# A nanobody against a DUF59 domain

How does one binder hold a loop that mixes acidic, basic and uncharged side chains while also fitting a helical face of greasy patches and lysines? That is the problem posed by this site on a DUF59 domain-containing protein. Every structure and outcome here comes from computation, and no affinity has been measured.

The target sequence is: MLTCNYPPEALKNKIFEEISNIRDPESGQTLREKKLIDYIHINDENVAVVFGPPNKFSLKSTCVYIGKKIKQIIIKVCPGKKIKVTIRHHKYEDEINNIISKS

The starting nanobody is: EVQLVESGGGLVQAGGSLRLSCAASGRTSGIYVMGWFRQAPGKERTFVARIRWSDGSTYYADSVKGRFTISRDNAKNTVYLQMNSLKPEDTAIYYCAAHVMDPNYNGDWYWGQGTQVTVSS

Numbering runs sequentially along each chain, with no antibody scheme. The target's loop spans R23 to G28, and its helical face includes S61, V64, Y65, K68, K69 and Q72. Each mutant makes one swap in the running best, beginning with the starting nanobody.

## CDR3, CDR2 and their partners

Is N104D worth making? Probably, yes: a gain in binding is predicted, and this mutant becomes the running best. Either residue at this CDR3 position hydrogen bonds to the target's K68 through the backbone. Elsewhere, the binder's Y32 and H99 gain hydrogen bonds to the target's E26 and Y65, respectively. A negative charge may suit the nearby lysines, although the aspartate forms no salt bridge.

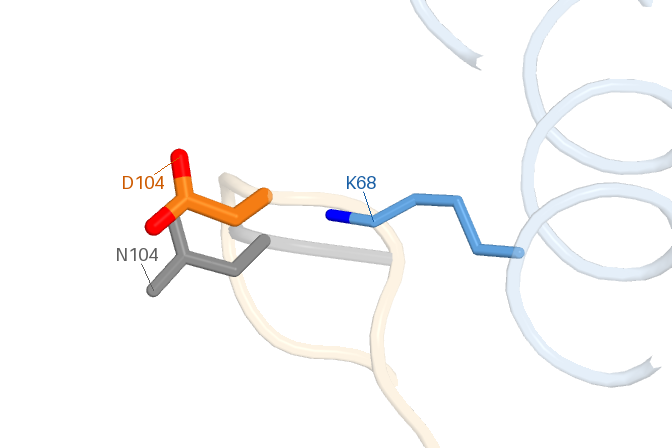
N104D beside the target's K68, with the old side chain gray, the new one orange and target residues blue. Only one of the repeated predictions is pictured each time, with dashes for its possible hydrogen bonds; the description keeps to bonds found in a majority of the models.

Does R50H weaken binding? Yes, according to the prediction. The binder's R50, in CDR2, forms a salt bridge with the target's E26 and a hydrogen bond to its backbone. Histidine, shorter and mostly neutral, only grazes the loop, and the binder's Y32 and Y59 also lose contacts there. The missing charge pair is a likely cause.

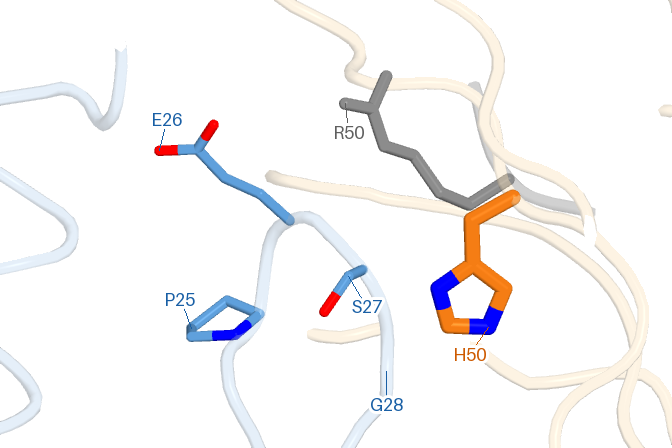
R50H with the target's P25, E26, S27 and G28.

Is the W109F mutant worse at binding than the running best? Yes, it is modelled as worse. Both CDR3 rings lie against the target's R23 and P25, but phenylalanine lacks the indole NH that bonds to the R23 backbone. The framework residues F37 and F47 also slip off the loop, and the binder's Y32 trades its bond to the target's E26 for one to the T62 backbone. The cost may lie partly in this wider shift.

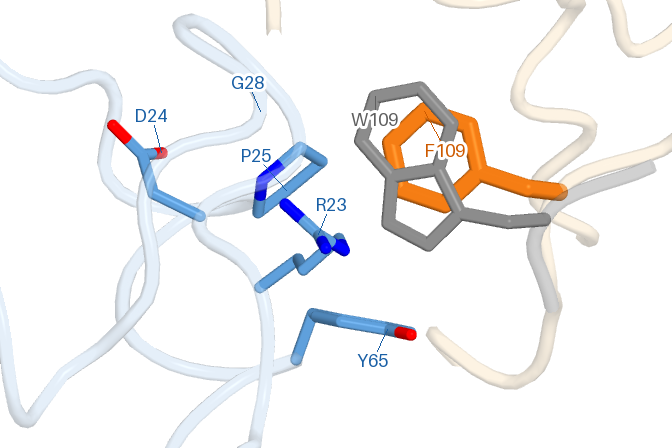
W109F with the target's R23, D24, P25, G28 and Y65.

## CDR3 along the helix

What is the expected effect of G107A? It is expected to diminish binding. The backbone of the binder's G107 hydrogen bonds to the target's K69. Alanine rests against the target's Y65 instead, and the binder's H99 loses its bond to that tyrosine. Although the binder's Y105 gains contact with the target's I99, even a methyl group seems to disturb this stretch of CDR3.

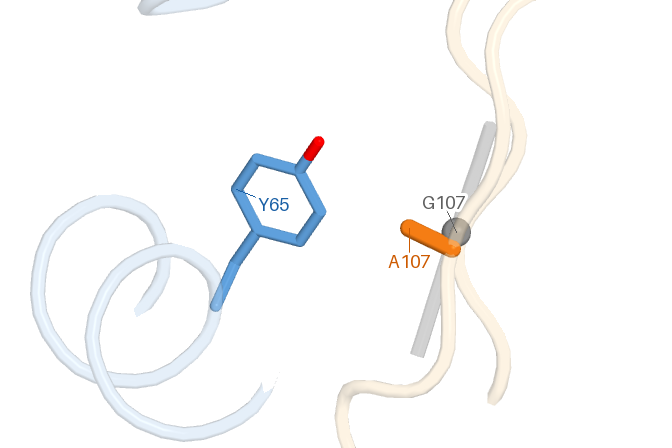
G107A beside the target's Y65.

Is the nanobody a worse binder after N106Y? Yes, it is predicted to bind far worse. The binder's N106 hydrogen bonds to the target's Q72, a natural pairing of amides. With tyrosine, the complex cannot be placed reliably, so the idea that the ring is too bulky remains a guess.

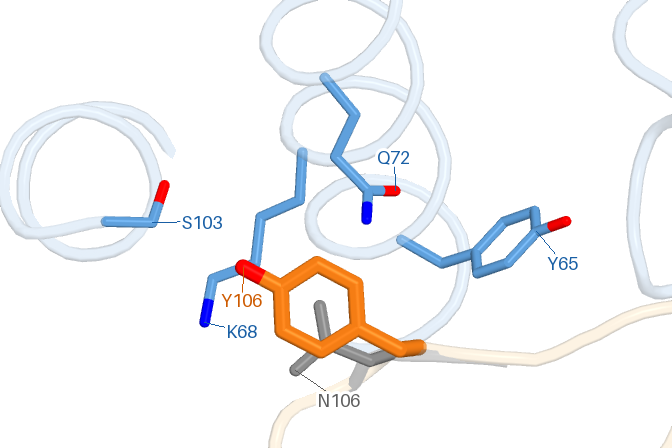
N106Y with the target's Y65, K68, Q72 and S103.

Does the G107P mutant bind more tightly than the running best? No, far less tightly in the prediction, with no dependable binding geometry. Proline restricts the backbone and has no amide hydrogen, so it may not preserve glycine's bond to the target's K69. Together with alanine, it suggests that this position needs glycine's small size or flexibility.

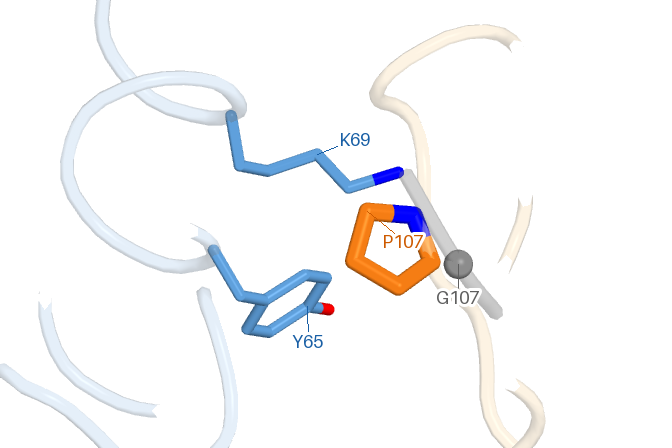
G107P, laid onto the earlier design's pose, with the target's Y65 and K69.

## CDR1 and CDR2 around the loop

Is R50K worth trying? Probably not; binding is predicted to fall steeply, and the mutant has no trustworthy docked arrangement. Lysine keeps the positive charge, so charge alone appears insufficient. Arginine's broad guanidinium group may be what allows it to engage both the side chain and the backbone of the target's E26.

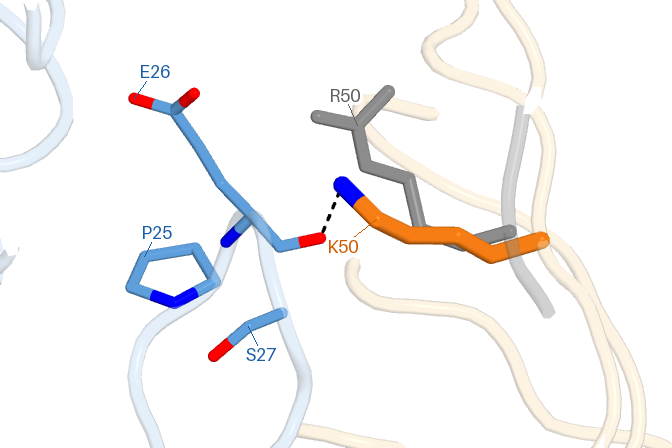
R50K with the target's P25, E26 and S27.

Does Y32L weaken binding? Yes, the computed loss is large. The binder's Y32, in CDR1, sits against the target's P25 and hydrogen bonds to E26, S61 and T62. Leucine has neither ring nor hydroxyl, but the mutant's placement is too uncertain to show whether either absence matters.

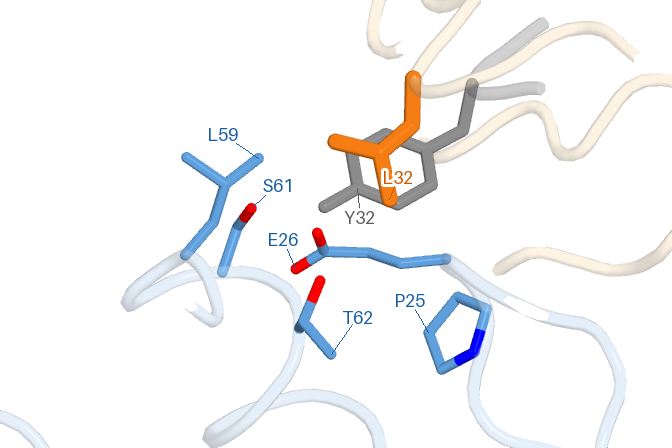
Y32L with the target's P25, E26, L59, S61 and T62.

Is the Y59F mutant worse at binding than the running best? No, they are predicted to be comparable, and tyrosine stays. Either ring at this CDR2 position leans on the target's S27, which suggests that the hydroxyl contributes little.

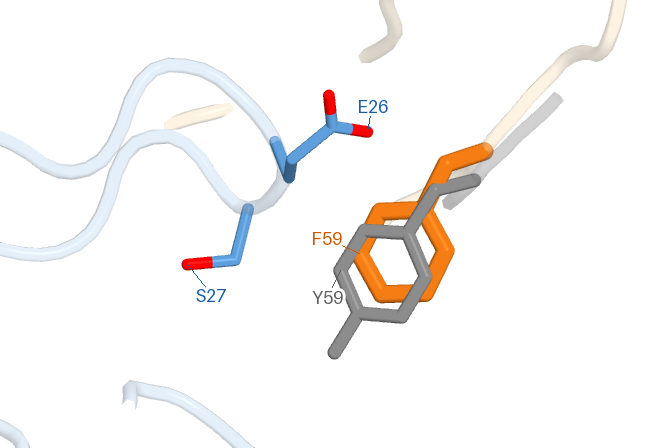
Y59F with the target's E26 and S27.

What should we expect from Y32Q? Binding is expected to drop sharply. Glutamine can make hydrogen bonds, yet it finds no lasting partner on the target in place of the tyrosine's. The binder's F37 and F47 lose contact with the target's R23 and G28, while its W109 picks up G28. The whole loop may be seated differently.

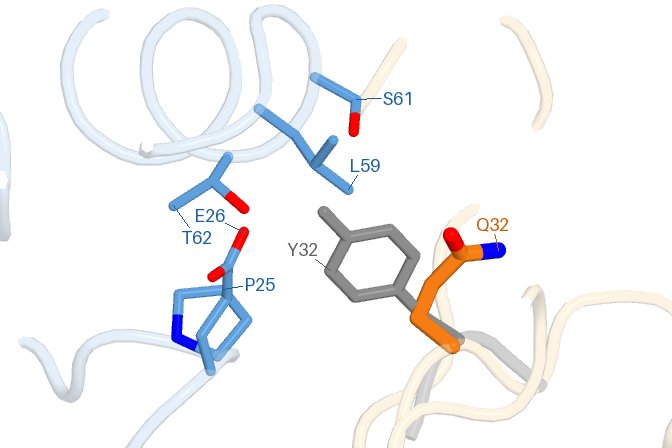
Y32Q with the target's P25, E26, L59, S61 and T62.

## Charges and rings across the site

Is the nanobody a worse binder after D108E? No, it is predicted to bind better, and the running best now carries N104D+D108E. Both acids at this CDR3 position form a salt bridge with the target's K69, so no new contact explains the gain. Glutamate's extra methylene may let the charges meet with less strain.

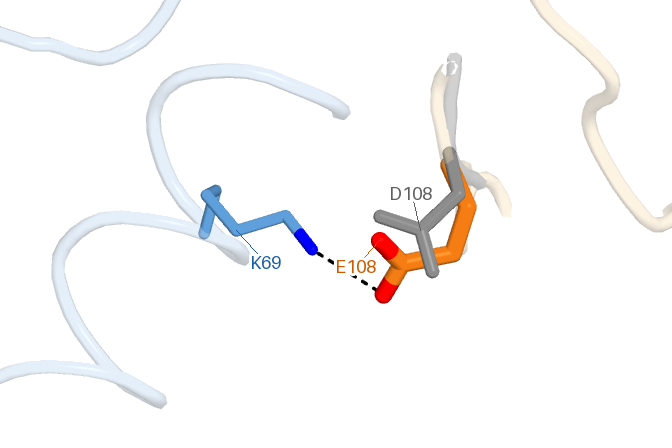
D108E beside the target's K69.

Does the R50Y mutant bind more tightly than the running best? No, the model has it binding much less tightly. Tyrosine hydrogen bonds to the target's E26 and touches S27, but the salt bridge and backbone bond are gone. The binder's Y32, V33 and M101 gain contacts, while its F37, F47 and Y59 lose their hold on the loop. A neutral donor seems a poor substitute for arginine.

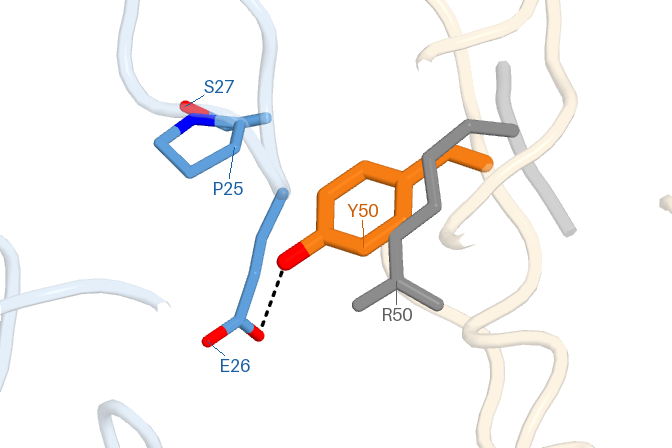
R50Y with the target's P25, E26 and S27.

Is Y32F worth making? Not for binding; essentially no change is expected, and the swap is not kept. Phenylalanine gives up the hydrogen bonds to the target's E26, S61 and T62, and nestles against P25, E26 and L59. The binder's M101 gains contact with the target's S61, while its R52 leaves L59. The tyrosine's bonds thus look dispensable, or else the new packing offsets them.

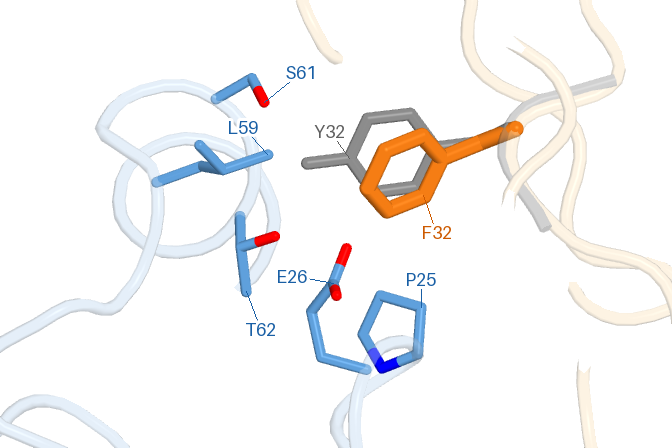
Y32F with the target's P25, E26, L59, S61 and T62.

Does Y105F weaken binding? Yes, a loss is predicted. This CDR3 ring still covers the target's S61 and V64, but without the hydroxyl it no longer reaches the target's I99. Tyrosine's extra length may matter here, since no hydrogen bond is seen to break.

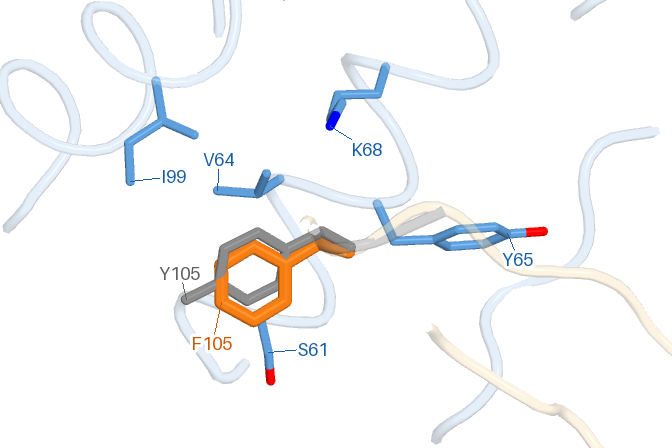
Y105F with the target's S61, V64, Y65, K68 and I99.

Is the R50A mutant worse at binding than the running best? Yes, far worse by prediction. Alanine only brushes the target's E26 and S27. The binder's V33, F47 and R52 make new contacts, but its G107 and W109 lose their bonds to the target's K69 and R23. As with the other swaps here, nothing appears to replace arginine's grip on E26.

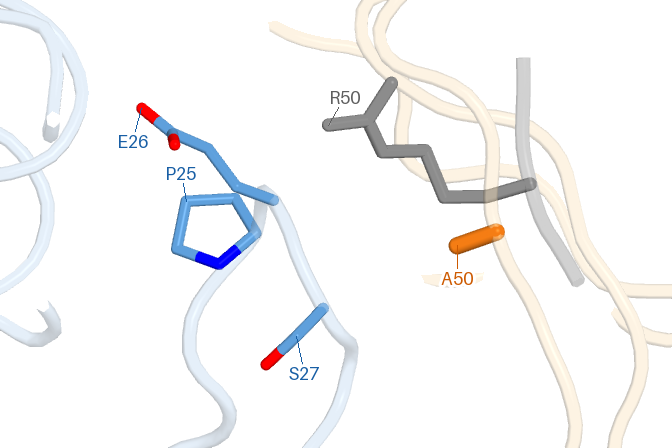
R50A with the target's P25, E26 and S27.

## Around the target's P25

What is the expected effect of Y32N? It is expected to enhance binding, so the swap joins the running best. The contacts do not explain why. Asparagine only skims the target's P25 and keeps none of the tyrosine's hydrogen bonds, while the binder's R52 leaves the target's L59 and its H99 loses the bond to Y65. Given the poor predictions for leucine and glutamine, neither shrinking this side chain nor making it polar is a general recipe.

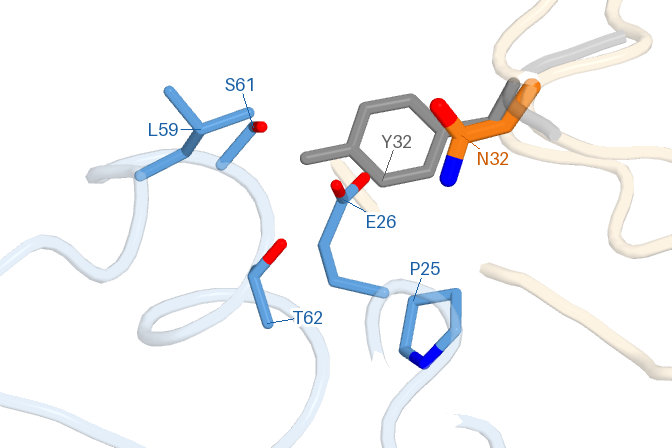
Y32N with the target's P25, E26, L59, S61 and T62.

Is the nanobody a worse binder after W109F, now that it also carries D108E+Y32N? No, it is predicted to bind about the same, and tryptophan stays. The bond to the target's R23 backbone again disappears while contact with R23 and P25 remains, but this time nothing else is lost. The swap's cost seems to depend on its background, though the two intervening changes cannot be told apart as causes.

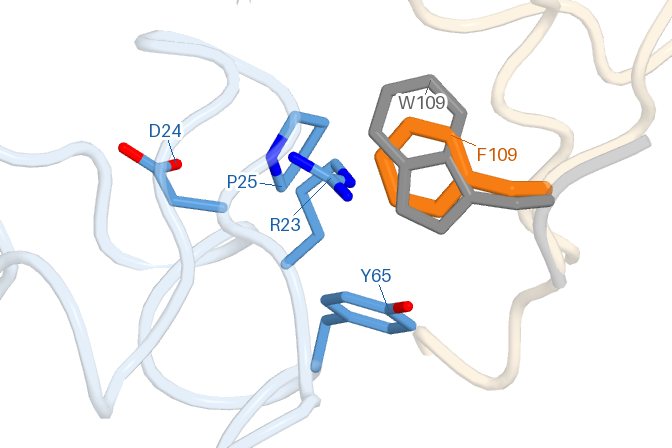
W109F with the target's R23, D24, P25 and Y65.

Does the H99I mutant bind more tightly than the running best? No, it is computed to bind far less tightly. Isoleucine touches the target's P25 and Y65, just as the CDR3 histidine does, but the binder's W109 loses its bond to the R23 backbone. That alone hardly explains the drop, since W109F has just shed the same bond harmlessly. Histidine's flat, polar ring may fit better than a branched side chain.

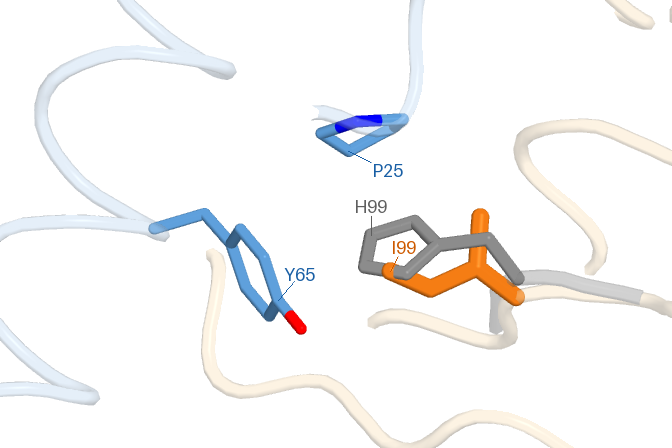
H99I with the target's P25 and Y65.

## What this target wants

The best design overall carries Y32N+N104D+D108E. Its modelled interface is confident, and it is predicted to bind far better than the starting nanobody.

Its sequence is: EVQLVESGGGLVQAGGSLRLSCAASGRTSGINVMGWFRQAPGKERTFVARIRWSDGSTYYADSVKGRFTISRDNAKNTVYLQMNSLKPEDTAIYYCAAHVMDPDYNGEWYWGQGTQVTVSS

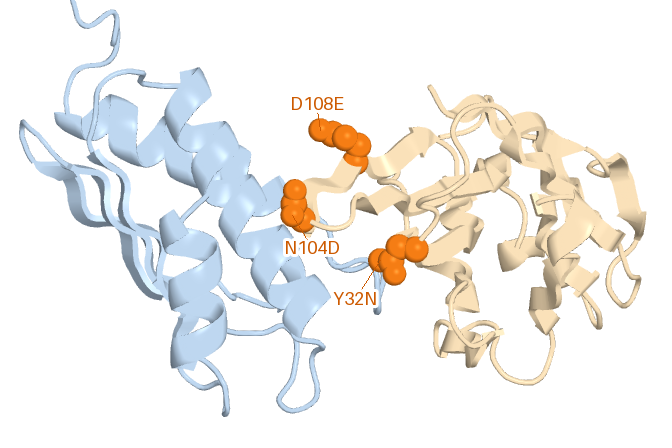
The final complex, with the target pale blue, the binder pale orange and the side chains that differ from the start as orange spheres.

On the target's loop, the predictions favor arginine at binder position 50 to hold E26, with the binder's R52 also pairing with that acid. Histidine, lysine, tyrosine and alanine at 50 are all best avoided. The binder's aromatic F37, F47, Y59 and W109 line the loop. Phenylalanine serves equally well at 59, whereas tryptophan is the safer choice at 109.

Along the helix, the predictions favor acids on the binder, with aspartate at 104 near the target's K68 and glutamate at 108 against K69. They also favor keeping the binder's H99 against P25 and Y65, Y105 over S61 and V64, N106 opposite Q72, and glycine at 107. Avoid isoleucine at 99, phenylalanine at 105, tyrosine at 106, and alanine or proline at 107.

At binder position 32, the predictions put asparagine first, tyrosine and phenylalanine next, and leucine and glutamine far behind, an order that could not be read from the contacts alone.